The target was RNA 2',3'-cyclic phosphodiesterase from Pseudonocardiaceae.

Target sequence: MRLFTAAIPPREVREHLAEALATTSGADWVPQESWHITIGYYGEDDPAARAPWVRERTQGLAAPRVSLTGAGNFGHTLWMGVSRVDPAFDALGRALRWNDRHEWHPHLTIGHGDPLALPYESPEWTINEIVLIGAAQRYEYTVLDRFEFAAKATSPVPDAP

Starting minibinder sequence: MSPRLKKINIILEYIKDFVKEKLMDDDDLIEFLSKGPEAIAAVVDKNAGKLSSDAKKLFGNIDSMSEKDAESKVSSFTTEQLIDIAKELKKLA

This is the structural model for those sequences.
Amino acid sequence: MRLFTAAIPPREVREHLAEALATTSGADWVPQESWHITIGYYGEDDPAARAPWVRERTQGLAAPRVSLTGAGNFGHTLWMGVSRVDPAFDALGRALRWNDRHEWHPHLTIGHGDPLALPYESPEWTINEIVLIGAAQRYEYTVLDRFEFAAKATSPVPDAP
Amino acid sequence: MSPRLKKINIILEYIKDFVKEKLMDDDDLIEFLSKGPEAIAAVVDKNAGKLSSDAKKLFGNIDSMSEKDAESKVSSFTTEQLIDIAKELKKLA
């Protein structure tokens, strides 16, 4: 079974993106239930070994704050980008990517087709958890484990300590 | 494994890791790249005259490269170039 770690956008963000895509044609869209932002990809792997590894490497990490930041493509694979302004997101990528030989391009694959111009920004959200997913085949994903972060409290805006 | 196949494997593992990370939903491409360096060598050798400029830069001088040269060469390619090379090899297979 192929294993990867991912962040899954919350319902509010998925609905916001789905509305933006509903006015667009010409692509073979990924089902919304399969939407995810891959953090690390491990290939054929043992979840009993990988899950403790993910837990160890995520200990002490802050929950990142992110948004989806407009359309891009790798050939005919169409995606939404992910904001990189919170350093906690880059720290998550460094912790969980199997190697760092490639530049990280975090993205949410939305479909397949000819490149399209779609200006889009999602609402911001906090990644409160990531999941370990096993894939039997394309879009046949099973959540095998969950890893919660502490909610990222910035300075308490309404009442400073 | 032969020196040529070791170098092809270095290049293949780089491209395979890249495709898995960037194009993890492309099951057919990942399956092709998972066939191993002997399969890739066969595609390259059979199609040497048809290779694109980028594929020729990567594979055309493999025998004159060290293993370190092979790693440096593949890592110098852009995201678009590596995707194009991977898809080219699959198409030629």

No experiment stood behind these structures or binding outcomes; all were computed predictions.

We begin with F18V, which seemed favorable to predicted binding when placed in the starting design. In the binder's first helix, Phe18 had rested against the target's His102 and hydrogen-bonded to it through the backbone. Valine kept only the packing, but the binder's Glu21 now packed on His102 and its Lys22 hydrogen-bonded to it. The smaller side chain may have let these neighbors settle around the histidine. F18V was carried forward.

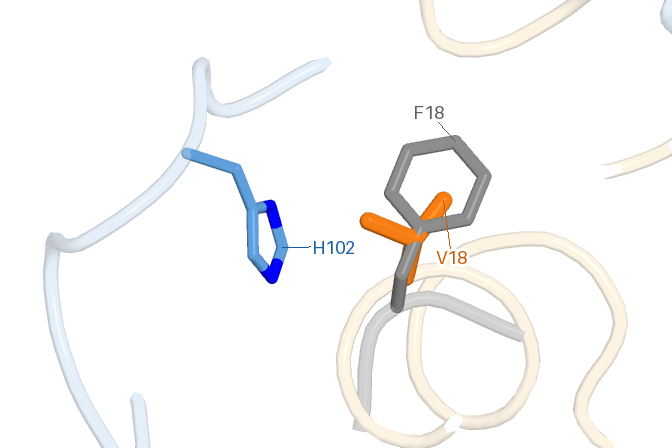
F18V beside His102, with the old side chain in gray, the new one in orange and the target in blue. In every panel, a dashed line is a polar contact in that particular model; the text goes by what most predictions agree on, which may be fewer bonds.

For T79M, the predicted change in binding was a large decrease. Thr79, in the binder's sixth helix, had lain against the target's Phe74, and the mutant could not be placed reliably. Perhaps a long side chain did not fit where the compact threonine had.

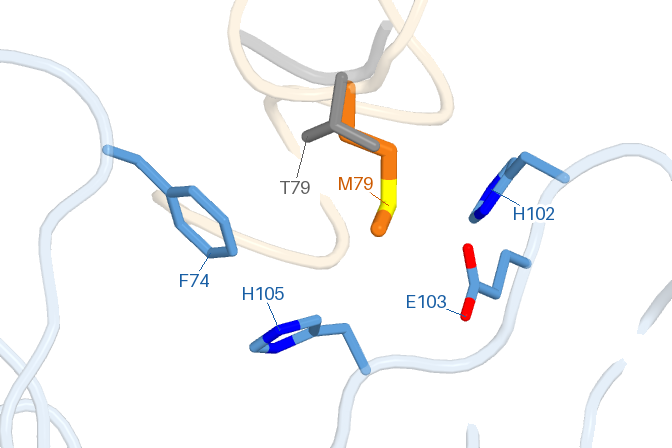
T79M with the target's Phe74, His102, Glu103 and His105.

The double mutant Y14Q/D25Q was predicted to be strongly affinity-lowering. The binder's Tyr14, in the first helix, had packed against the target's Arg101 and His102 and hydrogen-bonded to the Arg101 backbone. Its loop residue Asp25 had only grazed the target's His112, Arg138, Tyr139 and Tyr141. No dependable complex emerged, and neither mutation could be blamed alone.

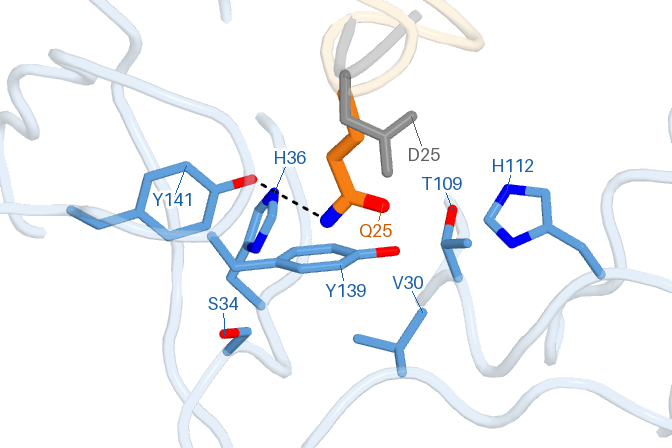
D25Q with target residues including His112, Tyr139 and Tyr141.

When K87L was made in the best design so far, predicted binding went up. Lys87, in the binder's sixth helix, had made no lasting contact, and leucine merely brushed the target's Gly75. Elsewhere, the binder's Asp25 gained a salt bridge to the target's Arg2, and its Thr79 gained packing on the target's Glu103, so the benefit may have been indirect. K87L was kept alongside F18V.

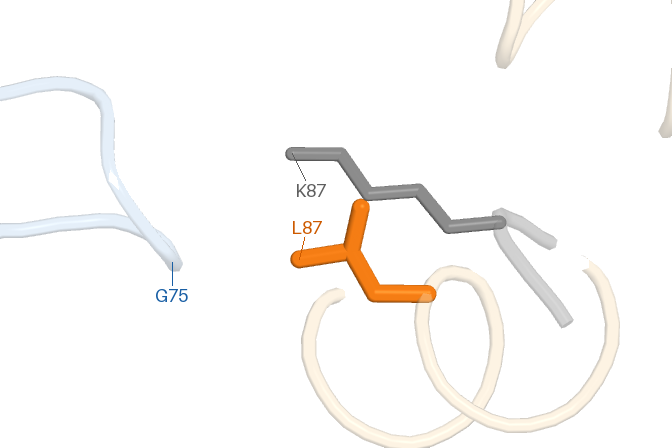
K87L near the target's Gly75.

Placed in that design, M24G appeared highly unfavorable to modelled binding. From the loop after the binder's first helix, Met24 had reached the target's Phe4 and Tyr41 while its backbone hydrogen-bonded to Arg2. The glycine mutant had no convincing bound arrangement, plausibly because no side chain remained to cover those aromatic rings.

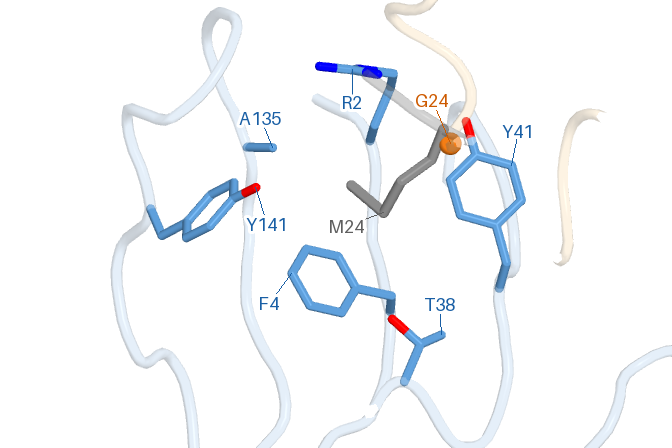
M24G laid onto the earlier design's pose, with target residues including Arg2, Phe4 and Tyr41.

The computed effect of K20L/E21Q was a steep drop in binding. In the binder's first helix, Leu20 leaned on the target's Tyr41 as lysine had. Gln21 still packed against the target's His102, but a hydrogen bond replaced the salt bridge to Arg97. The binder also lost the Lys22 hydrogen bond to His102, the Asp25 salt bridge to Arg2 and the Thr79 packing on Glu103. Losing the negative charge was a plausible cause, although the mutations were not separated.

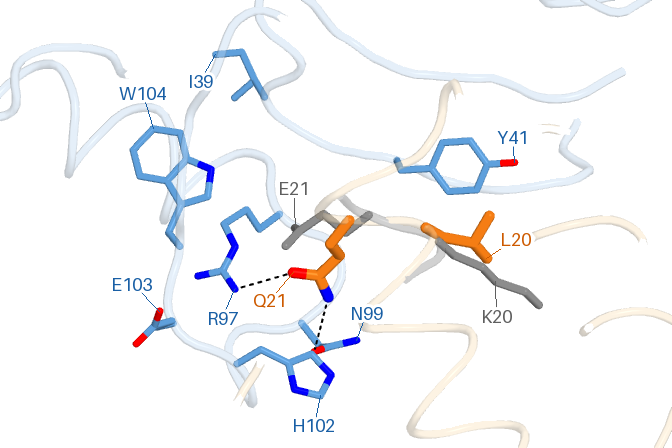
K20L/E21Q with target residues including Tyr41, Arg97 and His102.

Mutant Y14I was predicted to be roughly affinity-preserving. Isoleucine still packed on the target's Arg101, but gave up tyrosine's hydrogen bond to that residue's backbone and its packing on His102. The binder's Thr79 also stopped packing on the target's Glu103. New hydrogen bonds, from the binder's Asp17 and Ser75 to the target's Asn99 and Arg101 backbone respectively, may have compensated. The mutation was not kept.

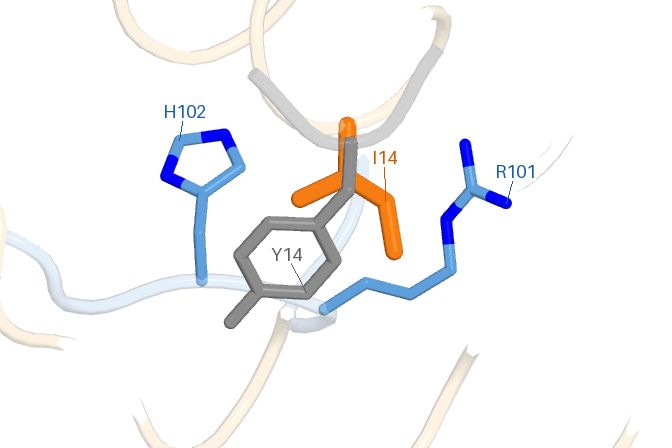
Y14I with the target's Arg101 and His102.

With T78S in the binder, expected binding stayed about where it was. Threonine and serine at this loop position both just skimmed the target's Glu103, so the missing methyl group probably had little to do at the interface. Thr78 remained.

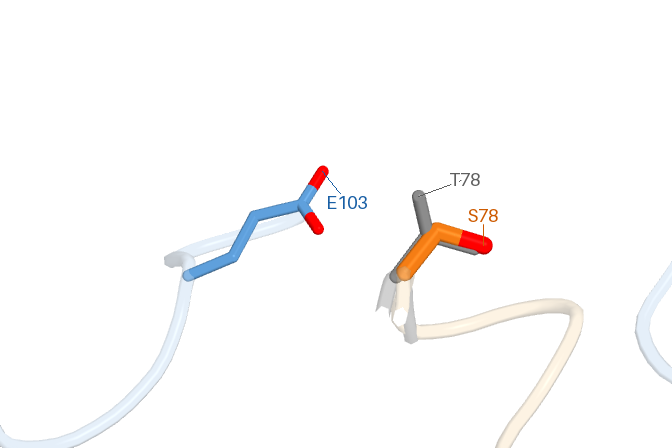
T78S beside the target's Glu103.

M24P seemed very unfavorable to predicted binding. Proline preserved the backbone hydrogen bond to the target's Arg2 and the packing on Tyr41, but no longer packed on Phe4. The binder's Glu21 gained a hydrogen bond to the target's His102, while its Thr79 lost packing on Glu103. Together with the glycine mutant, this suggested that the site needed methionine's long, nonpolar reach.

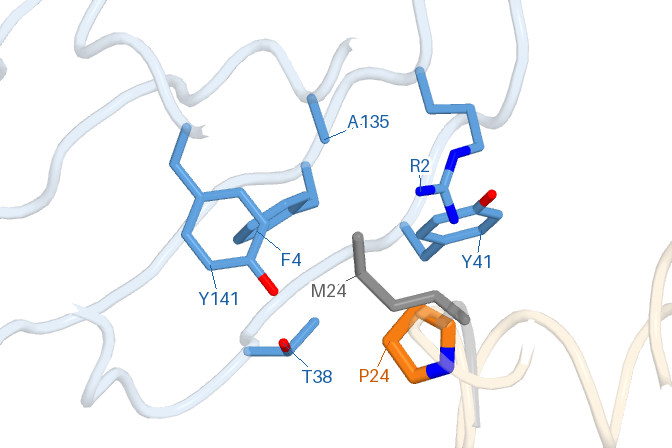
M24P with target residues including Arg2, Phe4 and Tyr41.

For E21A, the modelled change in binding was a sharp decrease. Alanine removed the binder carboxylate that had paired with the target's Arg97, along with most of the side chain that had lain against His102, and no trustworthy complex was found. As with the glutamine-containing mutant, the missing charge was a likely contributor.

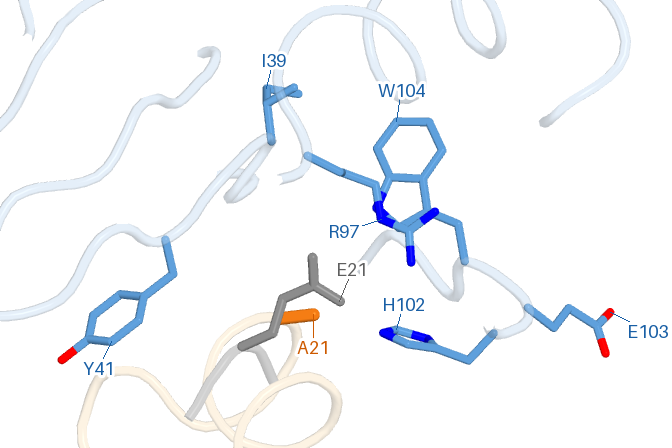
E21A with target residues including Arg97 and His102.

The prediction marked L23D as severely affinity-lowering. The binder's loop residue Leu23 had nestled against the target's Phe74 and Thr77, and the mutant could not be positioned with confidence. Burying aspartate there would presumably have stripped water from its charge without supplying a positive partner.

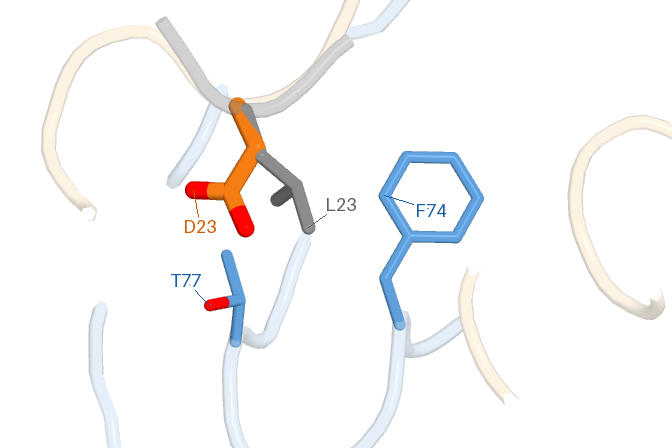
L23D with the target's Phe74 and Thr77.

When T79K was introduced, predicted binding fell a long way. In the best design so far, Thr79 packed on the target's Phe74 and Glu103, and its backbone hydrogen-bonded to Glu103. Lysine, like methionine earlier, yielded no reliable complex. Since one was charged and the other nonpolar, their shared length looked like the simpler explanation.

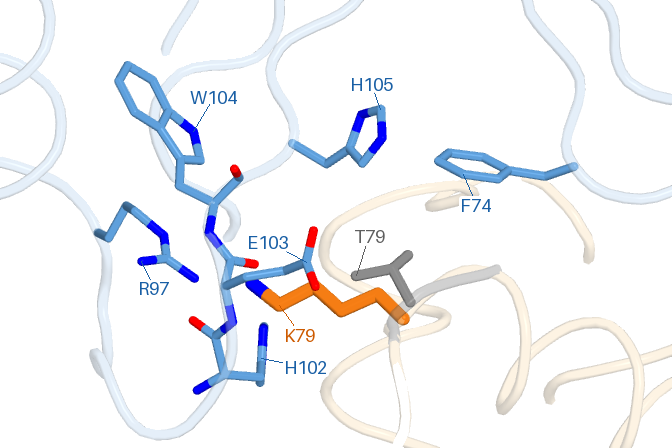
T79K laid onto the earlier design's pose, with target residues including Phe74, Glu103 and His105.

D25G appeared unfavorable to computed binding. By now the binder's Asp25 formed a salt bridge with the target's Arg2, hydrogen-bonded to Tyr141 and packed on Arg138 and Tyr139. Glycine retained only the position's backbone hydrogen bond to Arg138. The binder's Met24 gained packing on the target's Thr38, apparently too little to replace an acid suited to this arginine-bearing patch.

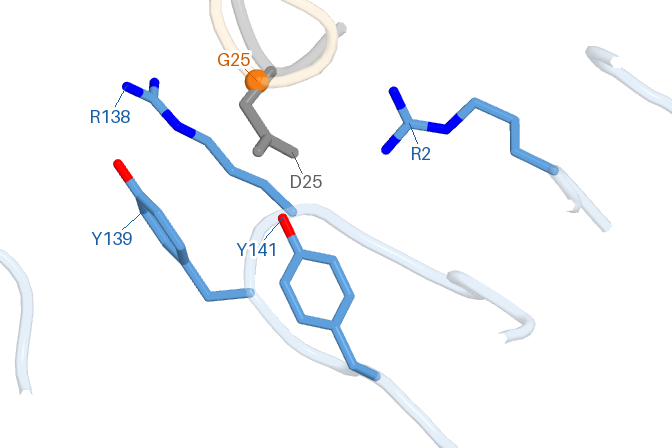
D25G with the target's Arg2, Arg138, Tyr139 and Tyr141.

For Y14I/A48S, the predicted change in binding was essentially none. The binder's Ile14 made only glancing contact with the target's Arg101 and His102, and position 48, in the third helix, had no steady contact before or after. The binder lost Glu71's salt bridge to Arg101 and Thr79's packing on Glu103. In possible compensation, its Glu21 and Thr79 packed on the target's Tyr41 and His105 respectively, and its Ser75 hydrogen-bonded to the Arg101 backbone. Neither mutation was retained.

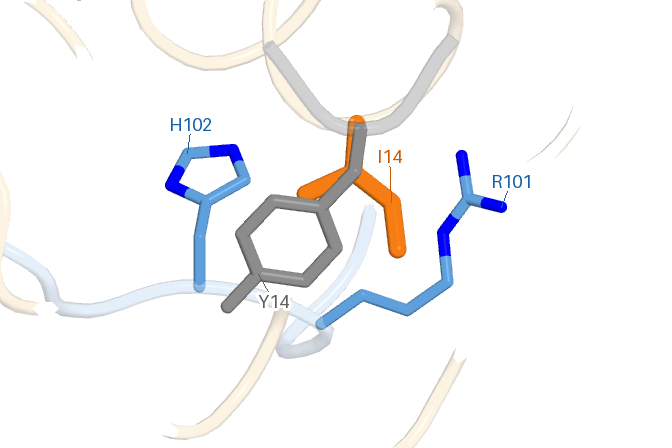
Y14I from the double mutant, with the target's Arg101 and His102.

Mutant E21Y/D27Q was computed to lower affinity greatly, and its bound structure was uncertain. Tyrosine could not reproduce the salt bridge from the binder's Glu21 to the target's Arg97, whereas Asp27, in the binder's second helix, had only lightly touched the target's Arg2 and Arg138. Given E21A, position 21 was the likelier culprit, though this pair could not establish that.

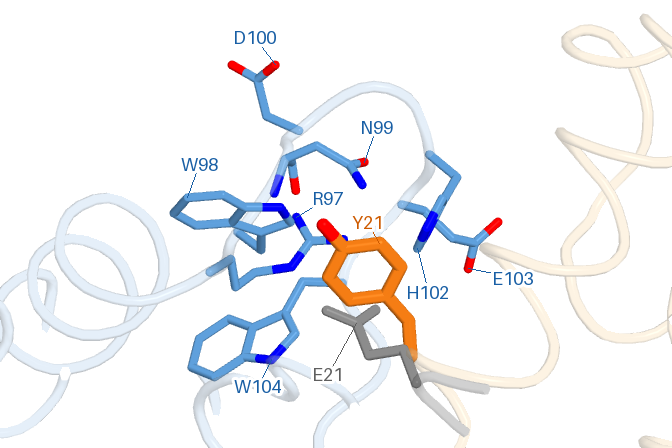
E21Y laid onto the earlier design's pose, with target residues including Arg97, His102 and Trp104.

When K22T/E80Q was made, predicted binding rose greatly. In the binder's first helix, Lys22 had held a positive charge close to the target's Arg97. Threonine removed that charge and kept the packing on Phe74 and the backbone hydrogen bond to His107. It gave up packing on the target's His105 and His107, and hydrogen bonds to His102 and the Glu103 backbone.

In the binder's sixth helix, Gln80 lay against Phe74 as glutamate had and added a hydrogen bond to the target's Asn73 backbone. The binder's Glu21 gained a hydrogen bond to His102, while its Thr79 traded packing on Phe74 and Glu103 for packing on His105 and a hydrogen bond to the Glu103 backbone. Both reduced repulsion and new hydrogen bonds may have helped, but neither mutation was tested alone. Both were kept.

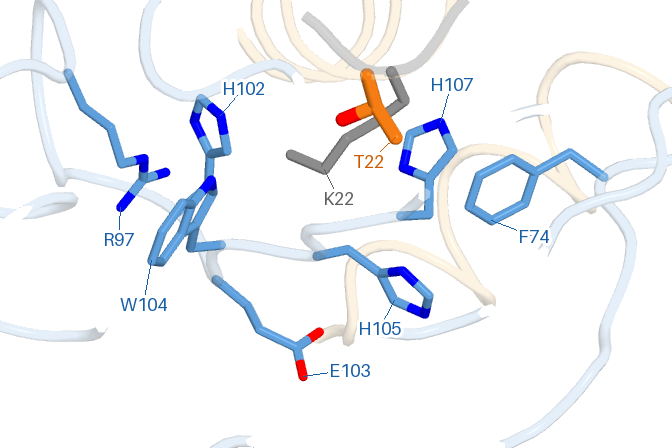
K22T with target residues including Phe74, Arg97, His105 and His107.

The best design overall thus carried F18V/K22T/E80Q/K87L. Its interface was modelled with confidence, and its predicted binding ranked far above that of the start.

Final sequence: MSPRLKKINIILEYIKDVVKETLMDDDDLIEFLSKGPEAIAAVVDKNAGKLSSDAKKLFGNIDSMSEKDAESKVSSFTTQQLIDIALELKKLA

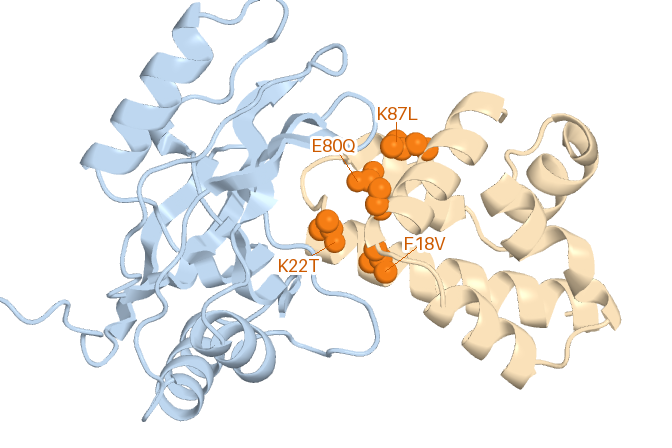
The final complex, with the target in pale blue, the binder in pale orange and the side chains changed by F18V/K22T/E80Q/K87L as orange spheres.

So what did this target want from a binder? The predictions favored an interface carried by the end of the binder's first helix and the following loop: acids at 21 and 25 for the target's Arg97 and Arg2, a nonpolar side chain at 23 for Phe74 and Thr77, and a long hydrophobic one at 24 for Phe4 and Tyr41. The binder's sixth helix contributed a compact Thr79, with Gln80 and Ile83 against the target's Phe74.

They also favored valine over phenylalanine at binder position 18, leucine over lysine at 87, and neutral polar residues at 22 and 80 as a pair. Isoleucine at 14 and serine at 78 were tolerated. The changes to avoid, by these predictions, were removing either acid, putting a negative charge at 23, shortening the side chain at 24 and lengthening the one at 79.